The target was a gammaproteobacterial outer-membrane lipoprotein carrier protein, which ferries lipoproteins across the periplasm. Its site combined strands rich in aromatic and aliphatic side chains with neighbouring loops and helices bearing many charged ones.

Target sequence: MKLHRFLLLLLMLSSSSLFAGDGARAHLDRFLDGLETLRAEFAQEVIDTETNQVSHSTGVFYLSRPNRFRWVYEGEYPRYIIADGKTIWLVEEDLQQVSQRSQKAVLEGTPAGLFAKKLDLDKEFEVKDVGQRMGLSWLRLRPRSEDSQFEQILLAFEGDKLSRMEMADRLGQVTRFDFFKMQRNLPLQDSLFRFVAPPGYDILDQ

Starting minibinder, 81 residues: MTAEERKRKIKRIDFYFDFLERLAKKDDDDDDYSKSLREFYAKQKERYEKGSDELLERMLDFLNNFFMPLLFFFAIFYYLK

Backbone model:
Amino acid sequence: MKLHRFLLLLLMLSSSSLFAGDGARAHLDRFLDGLETLRAEFAQEVIDTETNQVSHSTGVFYLSRPNRFRWVYEGEYPRYIIADGKTIWLVEEDLQQVSQRSQKAVLEGTPAGLFAKKLDLDKEFEVKDVGQRMGLSWLRLRPRSEDSQFEQILLAFEGDKLSRMEMADRLGQVTRFDFFKMQRNLPLQDSLFRFVAPPGYDILDQ
Amino acid sequence: MTAEERKRKIKRIDFYFDFLERLAKKDDDDDDYSKSLREFYAKQKERYEKGSDELLERMLDFLNNFFMPLLFFFAIFYYLK
Repeated sequence: MKLHRFLLLLLMLSSSSLFAGDGARAHLDRFLDGLETLRAEFAQEVIDTETNQVSHSTGVFYLSRPNRFRWVYEGEYPRYIIADGKTIWLVEEDLQQVSQRSQKAVLEGTPAGLFAKKLDLDKEFEVKDVGQRMGLSWLRLRPRSEDSQFEQILLAFEGDKLSRMEMADRLGQVTRFDFFKMQRNLPLQDSLFRFVAPPGYDILDQ
Repeated sequence: MTAEERKRKIKRIDFYFDFLERLAKKDDDDDDYSKSLREFYAKQKERYEKGSDELLERMLDFLNNFFMPLLFFFAIFYYLK
């Protein structure tokens, strides 16, 4: 192969990288931009890598700004979590039992308490675009703090929609979410975010 | 379940409660809220350590399913601006 033909081939190879699509970080930013409501179905796996035990759950979640969500684990006796803006309700239908906690208290006592200050993702995490796999764009977040319970978080995007989230903790547990039928900014009824305990339910404060 | 399995599950629950206590704790904070929260966690720890295998399994399942959705939703809510 003559030298000038080899150099032209190298130039064509290098120029192909200029036409790569948007990275996973841009997909994350567009997914979050202007998000007011979200509804999705999910499949959850919790994998204990020390015992190789796997648990599977499915359900649906709803969220609405500000500070409201409903997370439902489906089954014969559903379990669900409702944040109504003031109170977090945890409902176990098989026990006819409801636990409640102040939503403000949970925010101040969790990593979410950092979110009262606008969180800089790059300050809190080492963020790396790890390319495309299985038709998805992957973003890896590694906490910069050694005090974080997470070792690694992976986000996978199908276009601007979050398709998968994997969370590896420091005790060898991996939690995987697959999201389906994701709908942004649909009108949601306020009743989704309210809870009234049925008669006969035990209500547990604290 | 076996004694070894029970011990491992208690360790996992202790990890979750230790993490929650660290998040809730303010340095040198002696207010009534902080004391009430510490007493609540101590009561829950005694409850699952002395309880049945079924109670232990339900507590672990609750923490796995509650803790992760909570972190996910608060991350979304507060990363949105």

All structures and binding effects described here were computed, never measured. Each round edited the best design so far, called the reference.

## Round 1: binder positions 8 and 12

R8->G/R12->K altered helix 1 of the starting design, which could not be placed reliably on the target. The variant was predicted to be the weaker binder. Its placement was also uncertain, so contacts offered no explanation.

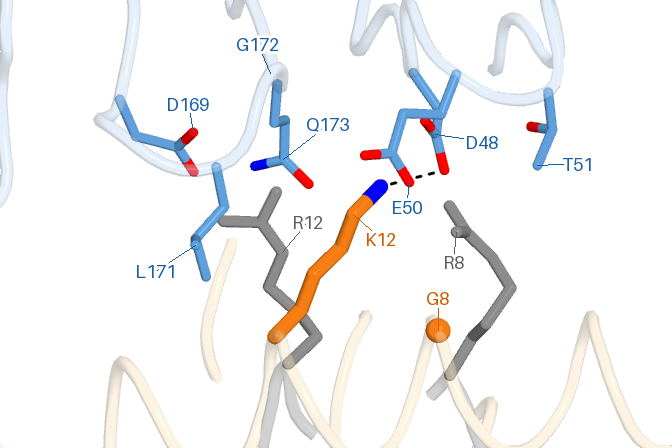
R8->G/R12->K, with old side chains gray, new ones orange and target residues, including D48, D169 and L171, blue. Only one of the repeated predictions is pictured each time, with dashes for its possible hydrogen bonds; the text counts only contacts that most of the models share.

## Round 2: binder position 65

N65->H changed a helix 3 residue whose contacts were still unknown. With it in place, the binder was modelled to bind better and became the reference. H65 lay against target Y73 and R79, hydrogen-bonded to S57 and R79, and made a backbone hydrogen bond with Y73. A ring able both to pack and to hydrogen-bond may have helped anchor the helix.

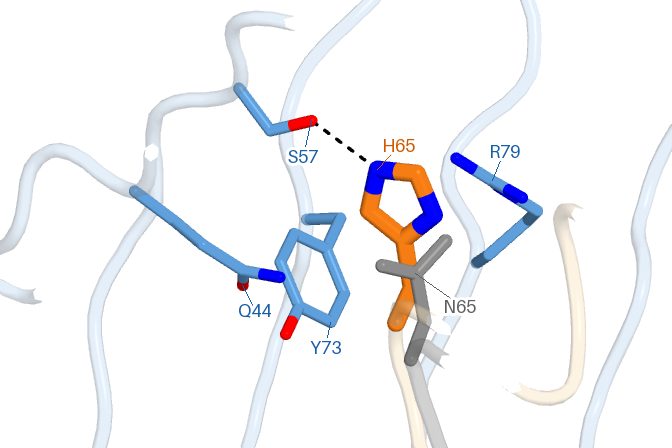
N65->H with target Q44, S57, Y73 and R79.

## Round 3: binder position 62

F62->L replaced a helix 3 ring resting on target L90 and E92. Predicted binding improved, and the edit was kept. L62 retained both partners and added target R79, while binder K11 reached target L171. The smaller side chain perhaps fitted more comfortably.

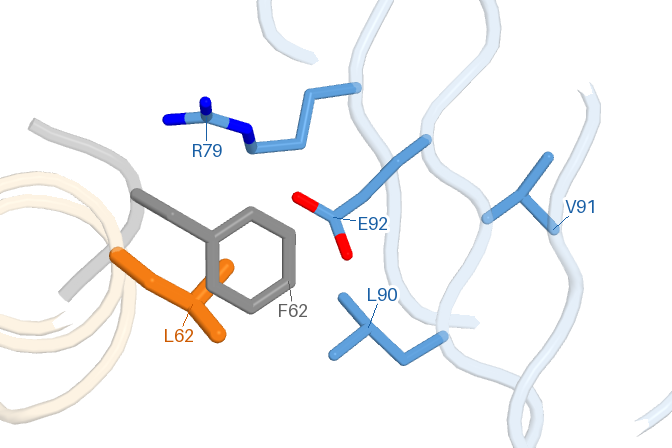
F62->L with target R79, L90, V91 and E92.

## Round 4: binder positions 66 and 69

F66->I/P69->Y edited helix 3, where F66 touched target Y73, R79, Y80, I81 and L90, and P69 touched W71 and F177. The variant was expected to bind less tightly and was dropped. I66 only grazed target I81, while Y69 met F69, W71 and I81. Losing the ring's broad packing was a plausible cause, though neither edit was tested alone.

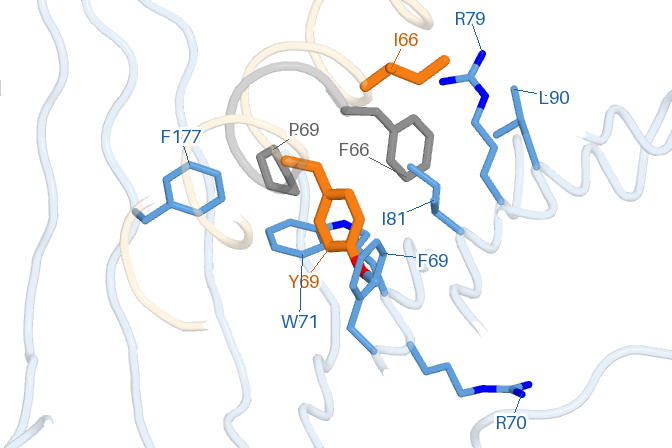
F66->I/P69->Y with target F69, W71, R79, I81, L90 and F177.

## Round 5: binder position 77

F77->E replaced a helix 3 ring lying against target L63, S64 and R65. Computed affinity climbed, giving a new reference. E77 formed a salt bridge with target R65, contacted P66 and N67, and hydrogen-bonded to the N67 backbone. This polar loop apparently suited a carboxylate better than a hydrophobic ring.

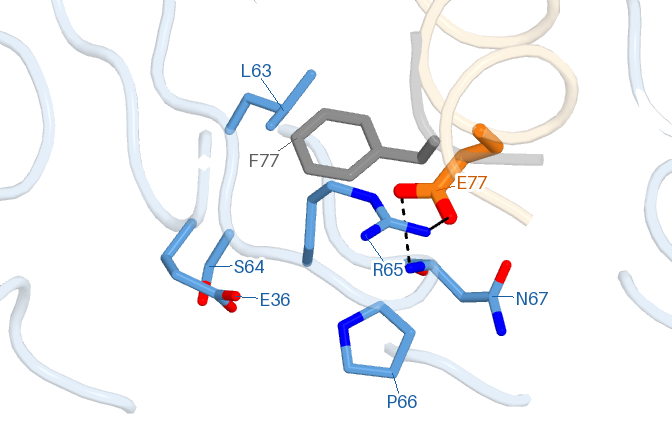
F77->E with target L63, S64, R65, P66 and N67.

## Round 6: binder position 70

L70->W enlarged a helix 3 residue touching target I81. Carrying it, the binder was about unchanged in predicted binding, so leucine stayed. W70 reached target I88 and V106 instead, seemingly an even exchange of hydrophobic contacts.

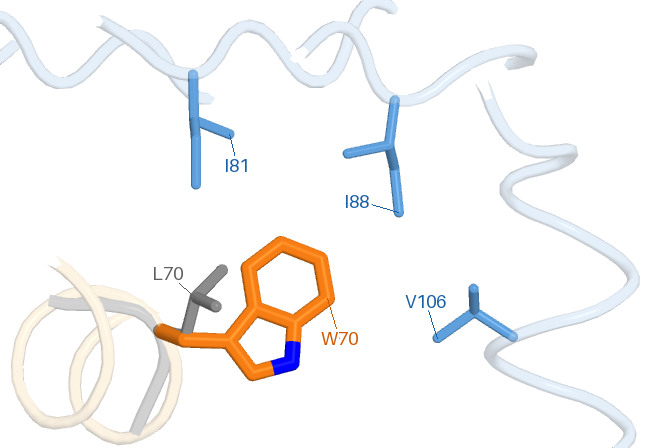
L70->W with target I81, I88 and V106.

## Round 7: binder position 27

D27->E lengthened a loop residue with no lasting target contact. The variant was predicted to be neither clearly stronger nor weaker, and was set aside. E27 also found no partner, which probably explained the tie.

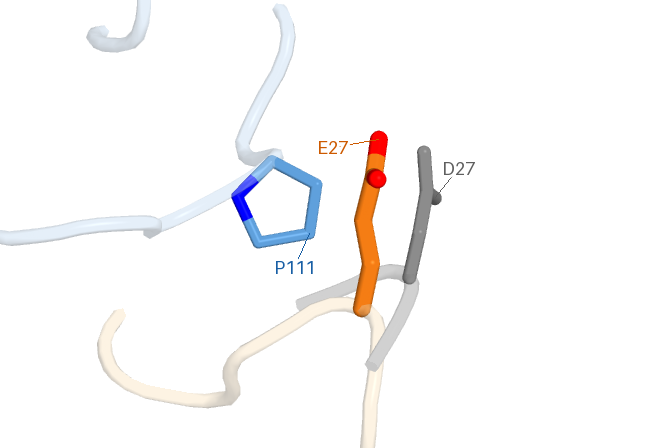
D27->E near target P111, with the old binder overlaid on the new pose.

## Round 8: binder position 80

L80->F changed the end of helix 3, where leucine nestled against target L32, L35 and R65. The binder was modelled to bind worse, and the reference stood. F80 lay instead on target K118, with a backbone hydrogen bond to L119, and binder R58 lost its salt bridge to target D94. The ring may not have fitted the leucine's niche.

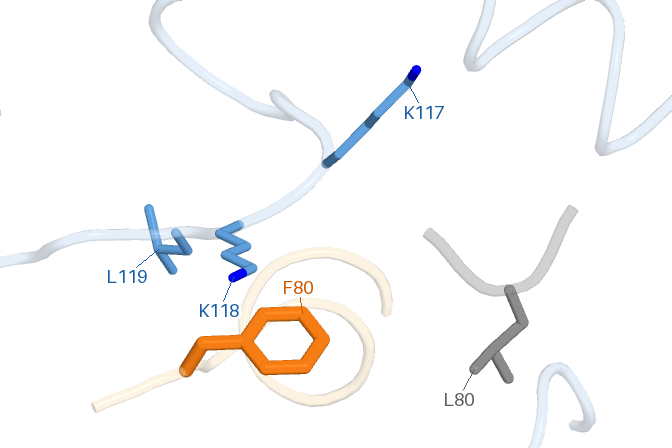
L80->F with target K117, K118 and L119, the old binder overlaid on the new pose.

## Round 9: binder position 33

Y33->E replaced a helix 2 residue that only brushed target A105 and T110. Predicted binding remained comparable, and tyrosine stayed. E33 made no persistent contact, suggesting that those light touches had contributed little.

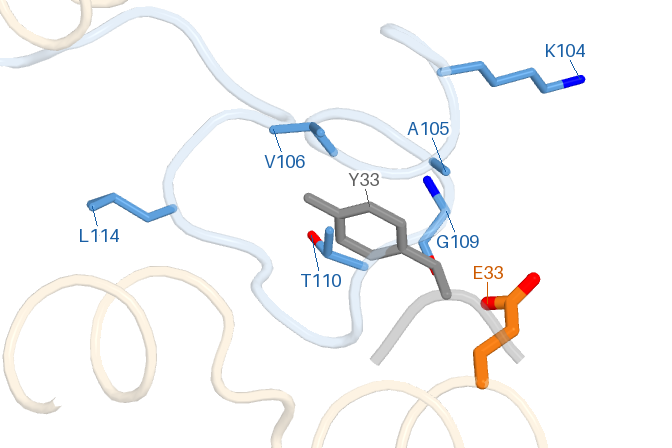
Y33->E with target K104, A105, G109 and T110.

## Round 10: binder position 40

F40->M removed a helix 2 ring leaning on target R101. The binder was expected to bind about as tightly, and the edit was not kept. M40 had no stable partner, but new hydrogen bonds from binder Y33 and E77 may have compensated.

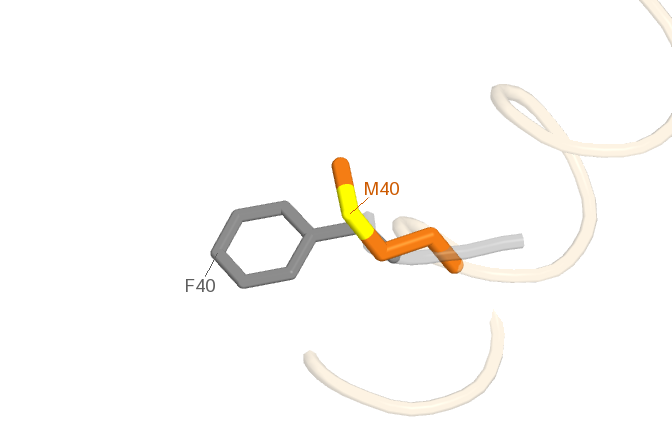
F40->M, with the old binder overlaid on the new pose and no target residue near enough to draw.

## Round 11: binder position 73

F73->I replaced a helix 3 ring contacting target N67, R68, F69 and A83. Computed affinity slipped, so phenylalanine stayed. I73 touched target L63, F69 and W71, while binder R58 lost its salt bridges to target E92 and D94. The branched side chain may have reseated the helix at the expense of those distant pairs.

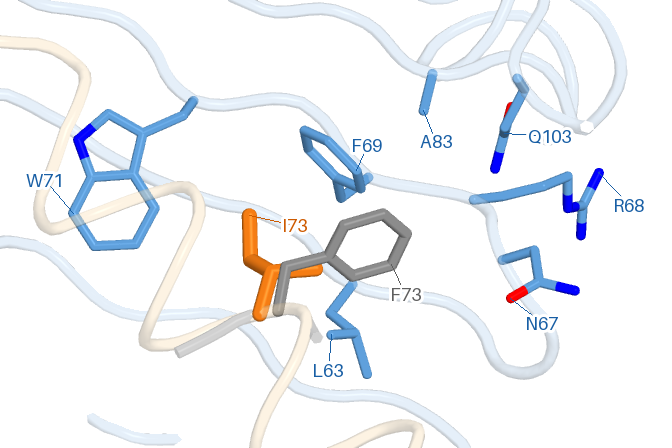
F73->I with target L63, N67, R68, F69, W71 and A83.

## Round 12: binder positions 66 and 80

F66->W/L80->W enlarged two helix 3 residues. F66 sat among target W71, Y73, R79, Y80, I81 and L90, and L80 against L32, L35 and R65. Predicted binding was severely impaired, and the pair was discarded. The binder shifted: W66 kept only target I81 and L90, W80 had no lasting partner, and binder R58 lost its salt bridges. Excess bulk was a likely cause, at either position or both.

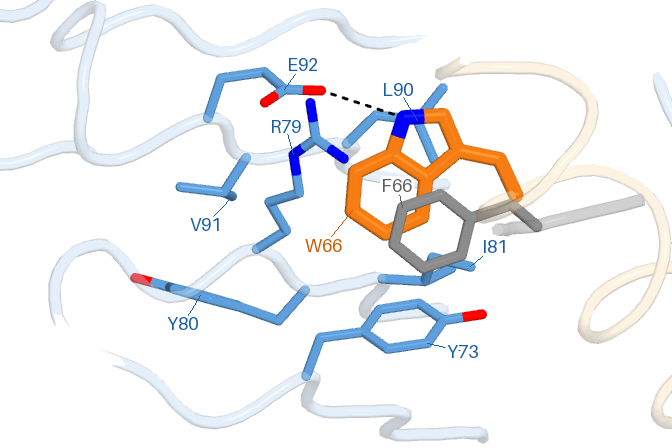
F66->W with target Y73, R79, Y80, I81 and L90.

## Round 13: binder position 27

D27->R reversed the charge of the unengaged loop aspartate. The variant was predicted to bind about as strongly as the reference, which stood. R27 formed a salt bridge with target E108, but binder Y16 lost its hydrogen bond to target Q173, among other rearrangements. Gains and losses may have cancelled.

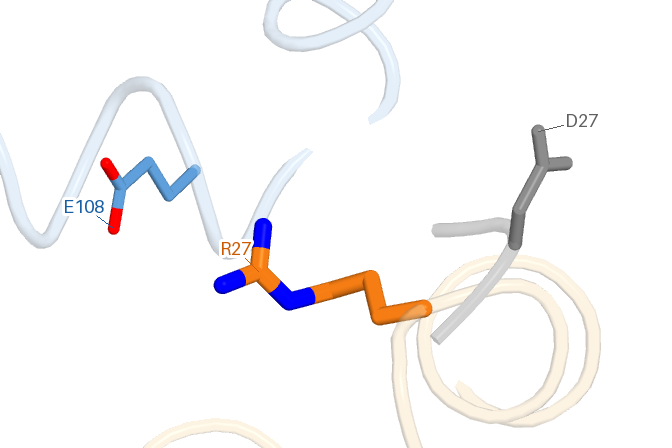
D27->R with target E108, the old binder overlaid on the new pose.

## Round 14: binder positions 24 and 61

A24->I/D61->S changed a loop alanine with no regular partner and a helix 3 aspartate salt-bridged to target R79. With both in place, the binder was modelled to bind better and became the reference. I24 lightly touched target G109, T110 and A112, and S61 hydrogen-bonded to R79. Binder L23 gained a backbone hydrogen bond with target A112, and binder K25 met target P111. Closer seating against this target loop may have helped, but neither edit could be credited alone.

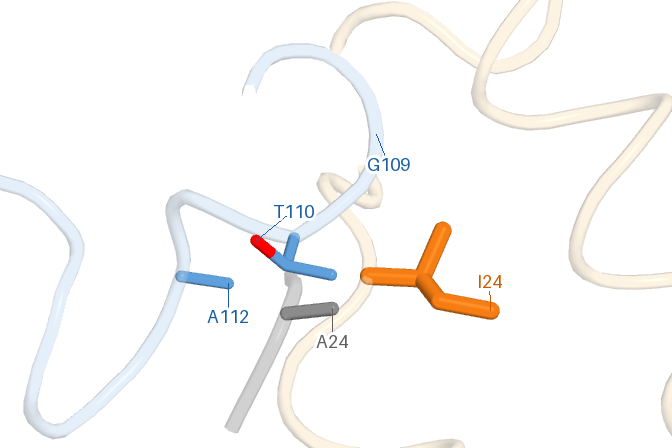
A24->I with target G109, T110 and A112.

## Round 15: binder position 64

N64->Q lengthened a helix 3 residue that touched target V46, hydrogen-bonded to Q173 and made a backbone hydrogen bond with Q44. Predicted binding deteriorated, so asparagine stayed. Q64 kept the hydrogen bonds but lost target V46, and binder L23 lost its bond to target A112. The longer amide perhaps nudged the binder out of register.

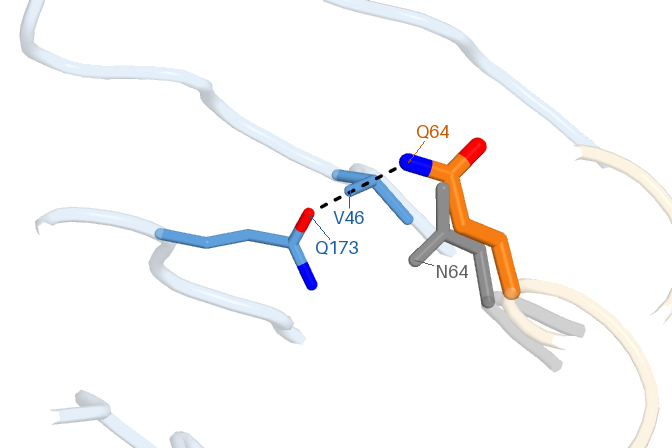
N64->Q with target V46 and Q173.

## Round 16: binder positions 64 and 74

N64->Q/F74->L repeated that edit beside target Q44, V46 and Q173, and trimmed a helix 3 ring touching target V106, L107 and F115. The variant was expected to bind less tightly and was dropped. Q64 again lost target V46, and L74 retained only F115. Since N64->Q was unfavorable alone, the cost of the reduced packing at 74 remained unclear.

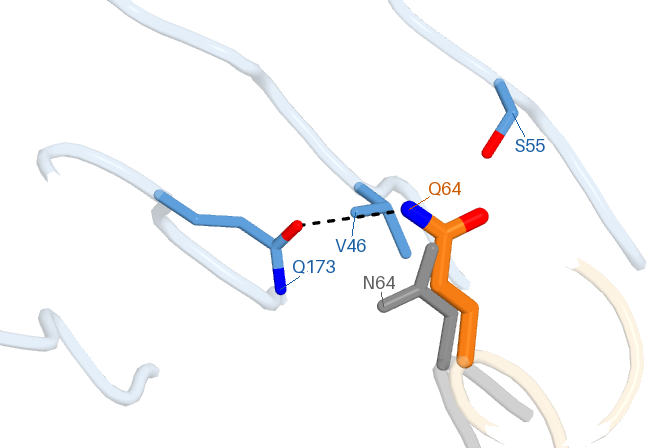
N64->Q with target V46, S55 and Q173.

## Round 17: binder position 28

D28->S removed a loop charge that had no consistent target partner. Computed affinity was roughly preserved, and the reference stood. S28 was equally unengaged, the likely reason that little changed.

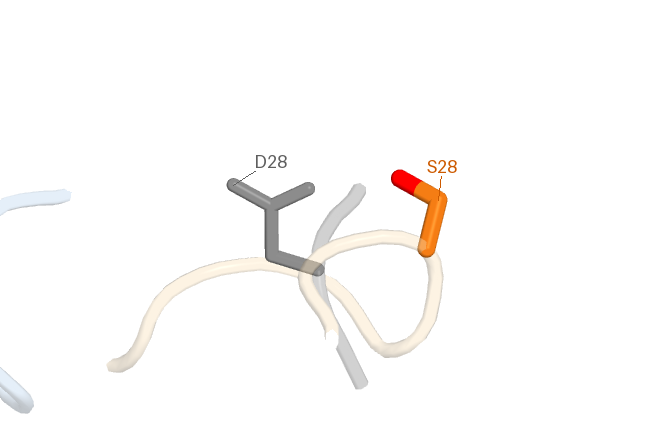
D28->S, with no target residue near enough to draw.

## What the predictions favored

The best design came from round 14 and carried A24->I/D61->S/F62->L/N65->H/F77->E. It was predicted to bind far better than the start, with a confidently modelled interface.

Final sequence: MTAEERKRKIKRIDFYFDFLERLIKKDDDDDDYSKSLREFYAKQKERYEKGSDELLERMLSLLNHFFMPLLFFFAIEYYLK

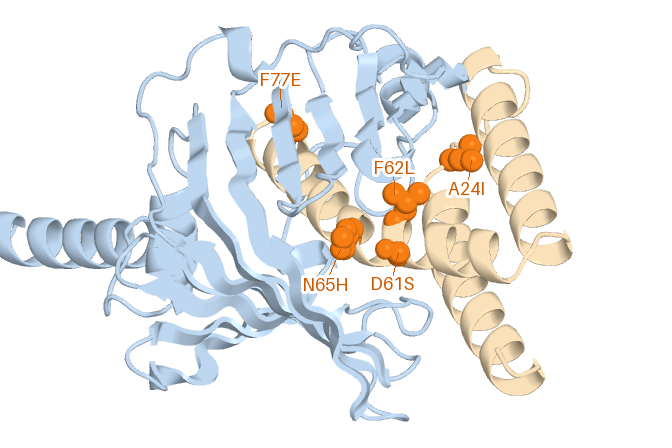
The final complex, with the target pale blue, the binder pale orange and side chains that differ from the start as orange spheres.

Binder helix 3 carried most of the interface. Its hydrophobic run from F66 to F74 covered target residues including W71, I81, F115, F150 and F177. Helix 1 added contacts around target Q149, D169 and L171, and binder residues 23 to 25 met the target loop around P111.

The predictions favored hydrophobic side chains matched to the available space: leucine at binder positions 62 and 80, and phenylalanine at 73 and, on evidence from paired edits only, at 66. Around these they favored well-placed polar groups, namely histidine at 65 beside target S57 and R79, glutamate at 77 facing target R65, and the short amide of asparagine at 64. Isoleucine at 24 and serine at 61 were favored together.

They argued against larger rings at binder position 80, especially tryptophan at both 66 and 80, and against glutamine at 64, isoleucine at 73 and the F66->I/P69->Y pair. Several unfavorable variants lost salt bridges from binder R58 to target E92 or D94, so those seemed worth preserving. The edits tried at binder positions 27, 28, 33, 40 and 70 made little predicted difference.